A nanobody against a response regulator from Dongia deserti

The site on this response regulator mixes exposed aliphatic side chains on helices with charged residues and stretches of loop backbone. A binder must cover the nonpolar surface without leaving nearby charges and hydrogen-bonding groups stranded. All structures and binding outcomes described here are predictions from modeled complexes, not measurements.

Target sequence: MVLAEHGRRIRVLVVDDDPGVAAITRQMAEQLGHVVESIGDSRLFVTAVVRFKPDVIIIDVLMPEVDGFELMQCLIDLDYTGHVVVMSGAENYPAMVASIAKAKGRMTVAALHKPFRLAELKAALGHAAGRGSSEG

Starting nanobody sequence: QVQLVETGGGLVQAGGSLRLSCATSGFTISRSYMGWYRQAPGKERELVASIASSGFTDYADSVKGRFTISRDNAKNTISLEMNSLKPDDTAVYYCNIVRYLHEAEDNWGQGTQVTVSS

Predicted complex (target, then binder):
Amino acid sequence: MVLAEHGRRIRVLVVDDDPGVAAITRQMAEQLGHVVESIGDSRLFVTAVVRFKPDVIIIDVLMPEVDGFELMQCLIDLDYTGHVVVMSGAENYPAMVASIAKAKGRMTVAALHKPFRLAELKAALGHAAGRGSSEG
Amino acid sequence: QVQLVETGGGLVQAGGSLRLSCATSGFTISRSYMGWYRQAPGKERELVASIASSGFTDYADSVKGRFTISRDNAKNTISLEMNSLKPDDTAVYYCNIVRYLHEAEDNWGQGTQVTVSS
Repeated sequence: MVLAEHGRRIRVLVVDDDPGVAAITRQMAEQLGHVVESIGDSRLFVTAVVRFKPDVIIIDVLMPEVDGFELMQCLIDLDYTGHVVVMSGAENYPAMVASIAKAKGRMTVAALHKPFRLAELKAALGHAAGRGSSEG
Repeated sequence: QVQLVETGGGLVQAGGSLRLSCATSGFTISRSYMGWYRQAPGKERELVASIASSGFTDYADSVKGRFTISRDNAKNTISLEMNSLKPDDTAVYYCNIVRYLHEAEDNWGQGTQVTVSS
């Protein structure tokens, strides 16, 4: 199967103010063959989304400057049609995923527990890697 | 019908100032992320300033500290105050709703030409 995974290269935006988590997440996504950008400052979020045009946005909900729901509302207002992966610790994960899924607009949402392995990141990104359209 | 009308462009010398205005109709800007884009000859249209419904603003690095976006929800307008203009700011400037992707059927105004001479 020569080209199956190669034809699913996507653009991944990592939003996490922890530089260690951002670096590991970027490294894993790049190992999977994707184009990755990261930001640690949530004030840059709208510009990053519009300029980089990510197929997937990975958001850490525990950033100190902004509520994760506020970023999700920004994506709804932008008419974002890609995939969102919400990273969190394990405690309230299932309830948070269910709440986010109800409020997602035109985007798809998955959740990712920290700490995570490469296989778990691959699975979280795999739905978006199957999408080929930029027309939303 | 959504309409966007940009005004305020012109010819200025480097270091000069201009104030752009955007009149909108056919939608209410109060709930929208609004922005100013520019397009130089041979380049893609780029977002240079944005303002959220909450009033939060963001700027491209190339214009930060020199440009100021503002909104007037009552008049359904946005503005761009441009100071310390450089020849590299020469472009046609457009306002619009900020979106993840602008599609071919999206409405754009005619824009307003800004030309900065050295």

Residues are numbered sequentially along each chain, without an antibody numbering scheme. In the starting model, binder Y33 (CDR1) rests on target V46 and C74, and framework L47 meets target V50 and R51. In CDR2, F56 lies against target R43 and D58 hydrogen-bonds to target T47. In CDR3, V98, Y100 and L101 cover target V49, K53, L78 and Y80. This design is the first running best, and every substitution is made in the nanobody.

Round 1. The complex formed with the binder bearing F56L (CDR2) and R99L (CDR3) is likely far looser than with the running best. No reliable pose emerges. F56L removes the ring lying on target R43, while R99L removes a positive charge that only grazes target V50 and L78. Either could be responsible.

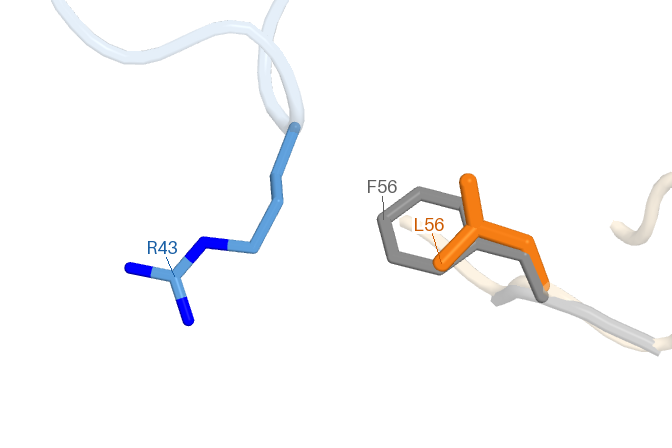
F56L near target R43, overlaid on the earlier pose, with the old side chain gray, the new one orange and target residues blue. Each close-up shows one of several predicted models, with close polar atoms joined by dashes; the text follows the consensus of the predictions, so the two can differ.

Round 2. The variant with F56L and D58N, both in CDR2, should bind about as well as the running best. Binder L56 contacts target E70 instead of R43. Binder N58 gives up the hydrogen bond to target T47, but lies against R43 and V46 and bonds to the backbone of F45 and V46. The pair is not kept. Its tolerance casts suspicion on R99L in round 1, although N58 may be compensating for the lost ring.

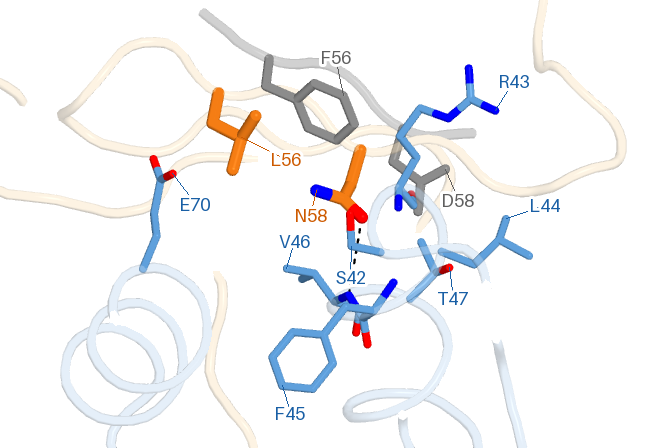
F56L and D58N with target R43, F45, V46, T47 and E70.

Round 3. V98D with Y100D, in CDR3, is predicted to be strongly unfavorable for binding. The model finds no convincing complex. Binder V98 normally covers target L78, while Y100 lies on target V49, K53 and Y80 and hydrogen-bonds to the backbone of P54 and L78. Aspartates probably cover this surface poorly and are costly to strip of water.

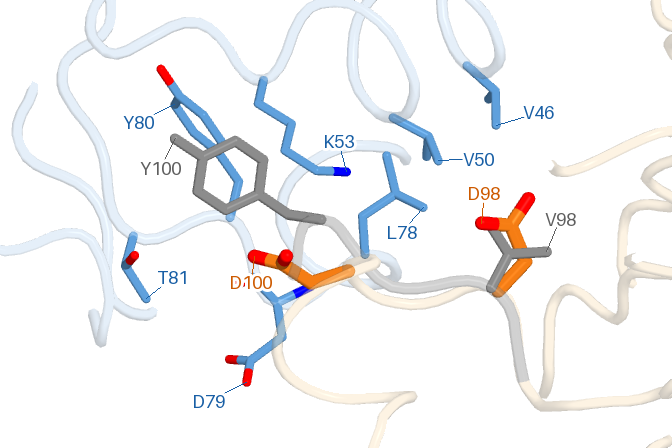
V98D and Y100D overlaid on the earlier pose, with target V50, K53, L78 and Y80.

Round 4. The complex with the binder bearing V98L is likely tighter than with the running best. The longer side chain moves from target L78 to V50, and the pose shifts. Binder L47 now leans on target R51, F56 reaches target L44, and D58 forms a salt bridge with target R51. The benefit plausibly comes from this reseating as well as from the leucine itself. V98L is carried forward.

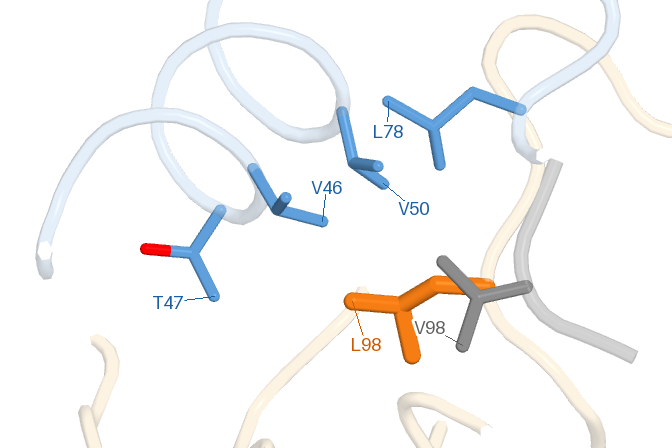
V98L with target V46, T47, V50 and L78.

Round 5. The variant with Y33E (CDR1) and R99S (CDR3) should bind far less tightly than the running best. It has no dependable pose. In the shifted complex, binder Y33 covers target V46 and R99 forms a salt bridge with target D79. The pair puts a charge beside a nonpolar residue and removes a matched charge, so the cost cannot be assigned to one substitution.

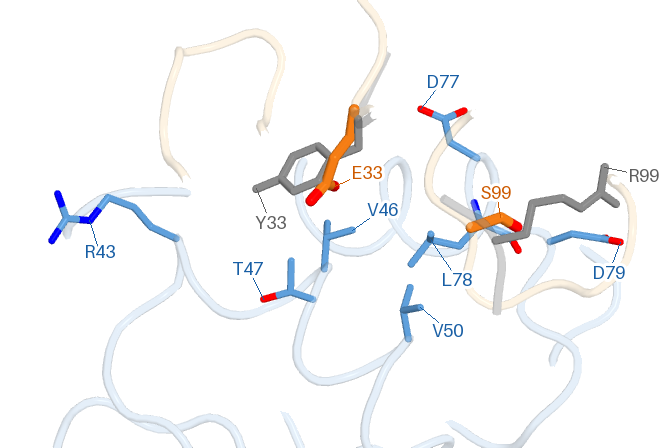
Y33E and R99S overlaid on the earlier pose, with target V46, D77, L78 and D79.

Round 6. F56Q with D58T is expected to be strongly unfavorable for binding. Binder Q56 only brushes target R43, whereas the phenyl ring covers both R43 and L44. Binder T58 keeps the hydrogen bond to target T47 but cannot form the salt bridge with R51, and binder L47 also stops resting on R51. New contacts from binder Y33 and L98 to target L78 apparently do not compensate.

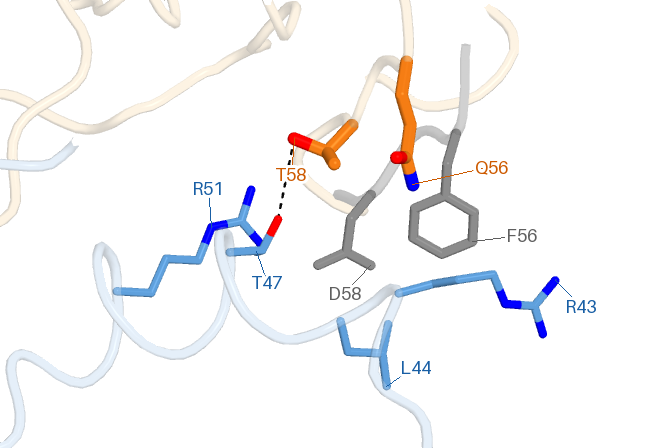
F56Q and D58T with target R43, L44, T47 and R51.

Round 7. The complex with the binder bearing Y33K and Y59T (CDR2) is likely much looser than with the running best. No pose is well supported. Binder Y59 has only marginal contact with target R51, so replacing the ring on target V46 with a charged lysine is the more obvious suspect, though it is not tested alone.

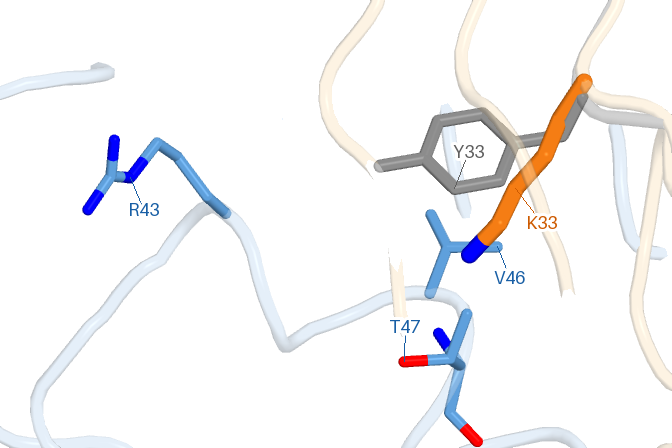
Y33K overlaid on the earlier pose, with target R43, V46 and T47.

Round 8. The variant with L98I and L101T, both in CDR3, should bind far less tightly than the running best. Its placement on the target is uncertain. The original leucines rest on target V50 and K53, respectively. Both replacements branch close to the backbone, which may alter their reach or the loop's shape, and threonine also offers less nonpolar surface.

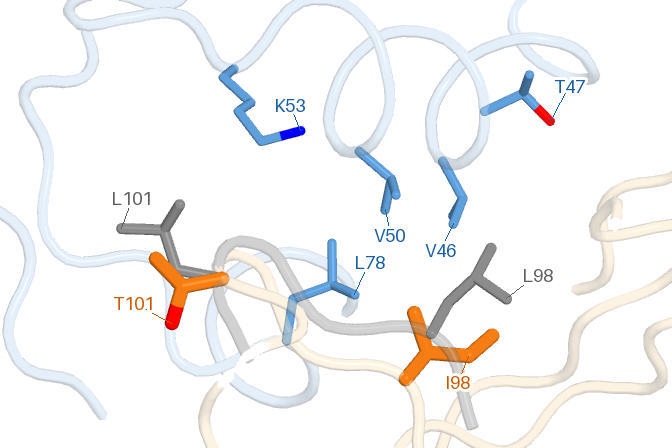
L98I and L101T with target V50, K53 and L78.

Round 9. R99N is predicted to be strongly unfavorable for binding. This substitution alone leaves no credible pose. Short, neutral asparagine cannot reproduce the salt bridge to target D79. Leucine and serine also fare badly here in paired substitutions, which suggests a need for arginine's length or charge. The bridge may not be the whole explanation, since it is absent from the starting pose.

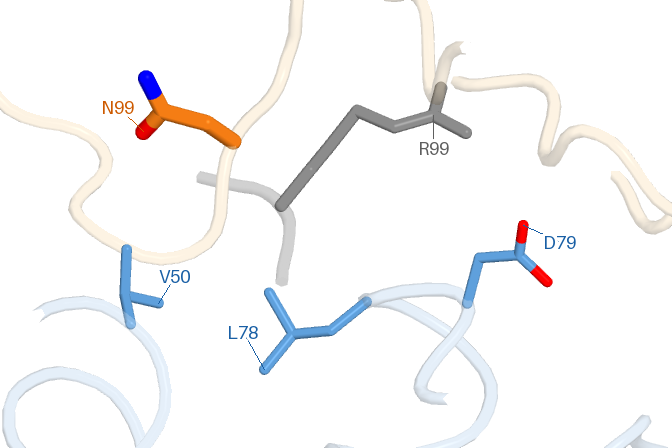
R99N with target V50, L78 and D79.

Round 10. The complex with the binder bearing F56G is likely far looser than with the running best. The model does not settle on a binding mode. Glycine removes all side-chain cover from target R43 and L44 and may make CDR2 more flexible. With the leucine and glutamine results, this suggests that a bulky nonpolar group is useful here.

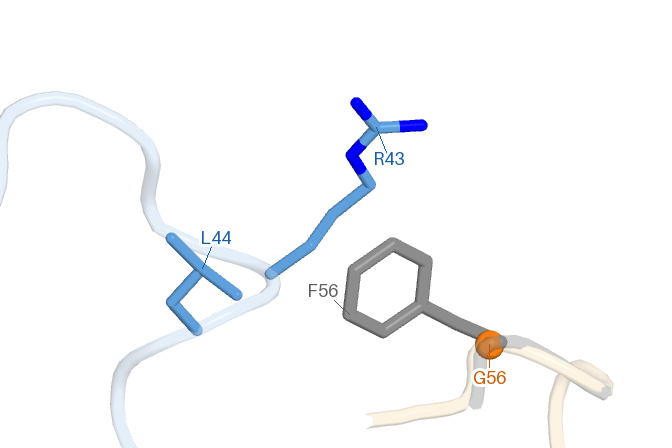
F56G overlaid on the earlier pose, with target R43 and L44.

Round 11. The variant with A52V and Y59N, both in CDR2, should bind more tightly than the running best. Binder A52 has no steady contact, whereas V52 reaches target V46. Binder N59, like the tyrosine, only skims target R51. Binder Y33 gains target C74, D77 and L78, while D58 loses its hydrogen bond to target T47. Valine plausibly fills a gap, but its contribution is not isolated. Both substitutions are carried forward.

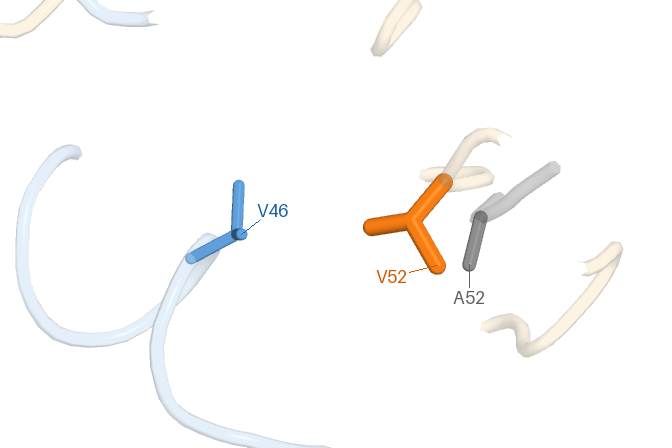
A52V with target V46.

Round 12. S50E with V52M, in CDR2, is expected to be strongly unfavorable for binding. No trustworthy complex results. Binder S50 hydrogen-bonds to target T47 and V52 sits against target V46. Both replacements are longer and may crowd the helix, and glutamate adds a charge that could be hard to bury.

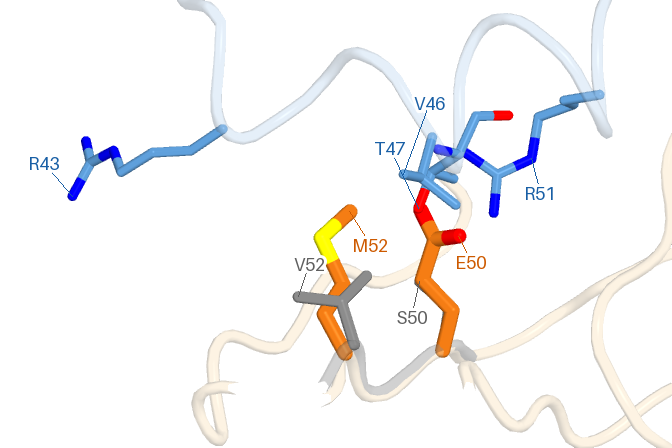
S50E and V52M overlaid on the earlier pose, with target R43, V46, T47 and R51.

Round 13. The complex with the binder bearing L98R is likely far looser than with the running best. It cannot be placed with confidence. A long cationic side chain replaces the leucine on target V50, close to target R51. Together with the aspartate variant in round 3, this suggests that the position is poorly suited to charge.

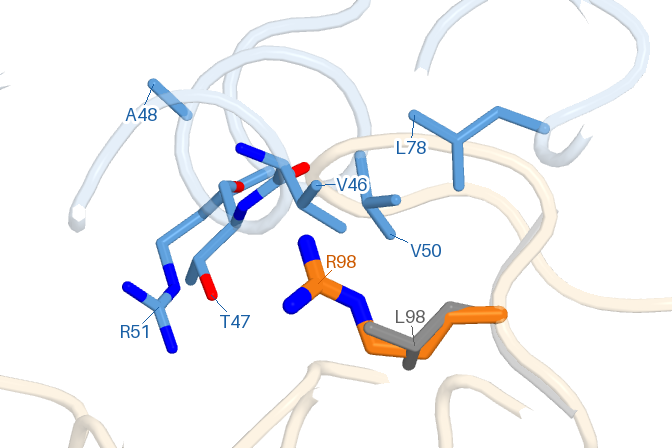
L98R overlaid on the earlier pose, with target V46, V50, R51 and L78.

Round 14. The Y33I variant should bind less tightly than the running best. Isoleucine touches the same target residues as tyrosine (V46, C74, D77 and L78), so the local contacts do not explain the decline. Elsewhere, binder F56 loses target L44, and D58 trades its salt bridge with target R51 for a hydrogen bond to T47. A flat ring at position 33 may help keep CDR2 well seated.

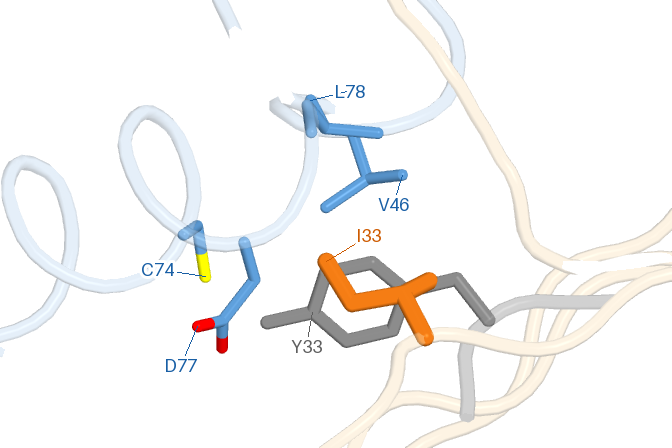
Y33I with target V46, C74, D77 and L78.

Round 15. Y33H with Y100W is predicted to be favorable for binding. Binder H33 gives up target C74 and L78, but stays on V46 and D77 and adds a hydrogen bond to D77. Binder W100 retains tyrosine's contacts with target K53, P54 and Y80 and its hydrogen bonds to the backbone of P54 and L78. Its larger ring also covers target V49, L78 and T81. Either change could supply the gain, and both are kept.

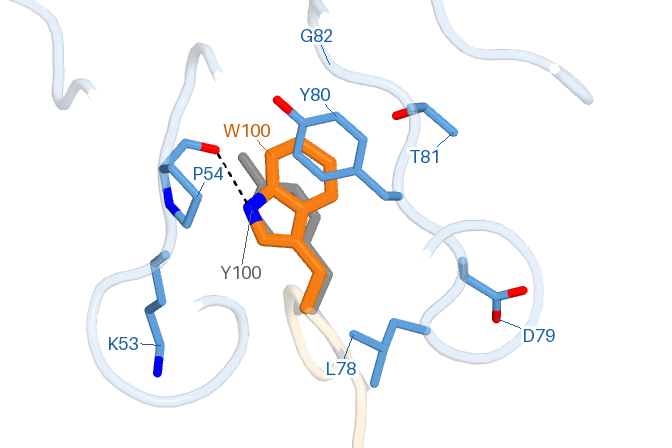
Y100W with target K53, P54, L78, Y80 and T81.

The round 15 design is the best overall, carrying Y33H, A52V, Y59N, V98L and Y100W. It is predicted to bind far better than the starting nanobody, and its interface is modeled with confidence.

Final nanobody sequence: QVQLVETGGGLVQAGGSLRLSCATSGFTISRSHMGWYRQAPGKERELVASIVSSGFTDNADSVKGRFTISRDNAKNTISLEMNSLKPDDTAVYYCNILRWLHEAEDNWGQGTQVTVSS

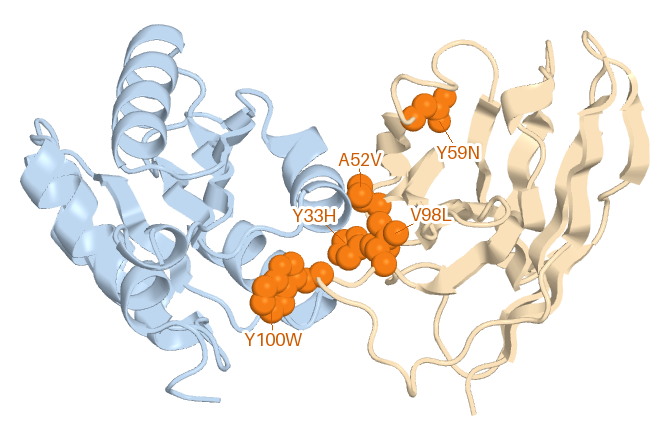
The final complex, with the target pale blue, the binder pale orange and side chains that differ from the start as orange spheres.

The predictions favor a binder that covers the target's helical surface with well-fitted nonpolar groups: valine at binder position 52 on target V46, L47 and L98 on target V50, and phenylalanine at 56 on target R43 and L44. They favor a large aromatic residue at binder position 100 that also hydrogen-bonds to the target backbone, with L101 alongside on target K53. At binder position 33 they favor a ring, with histidine able to bond to target D77.

The favored polar residues have specific partners: binder R99 with target D79, binder D58 with target R51, and a small binder S50 with target T47. The predictions argue against replacing R99, stripping the side chain from position 56, or placing arginine at 98. Less certainly, because the evidence comes from paired substitutions, they also disfavor charge at 33, aspartates at 98 and 100, and longer side chains at 50 and 52.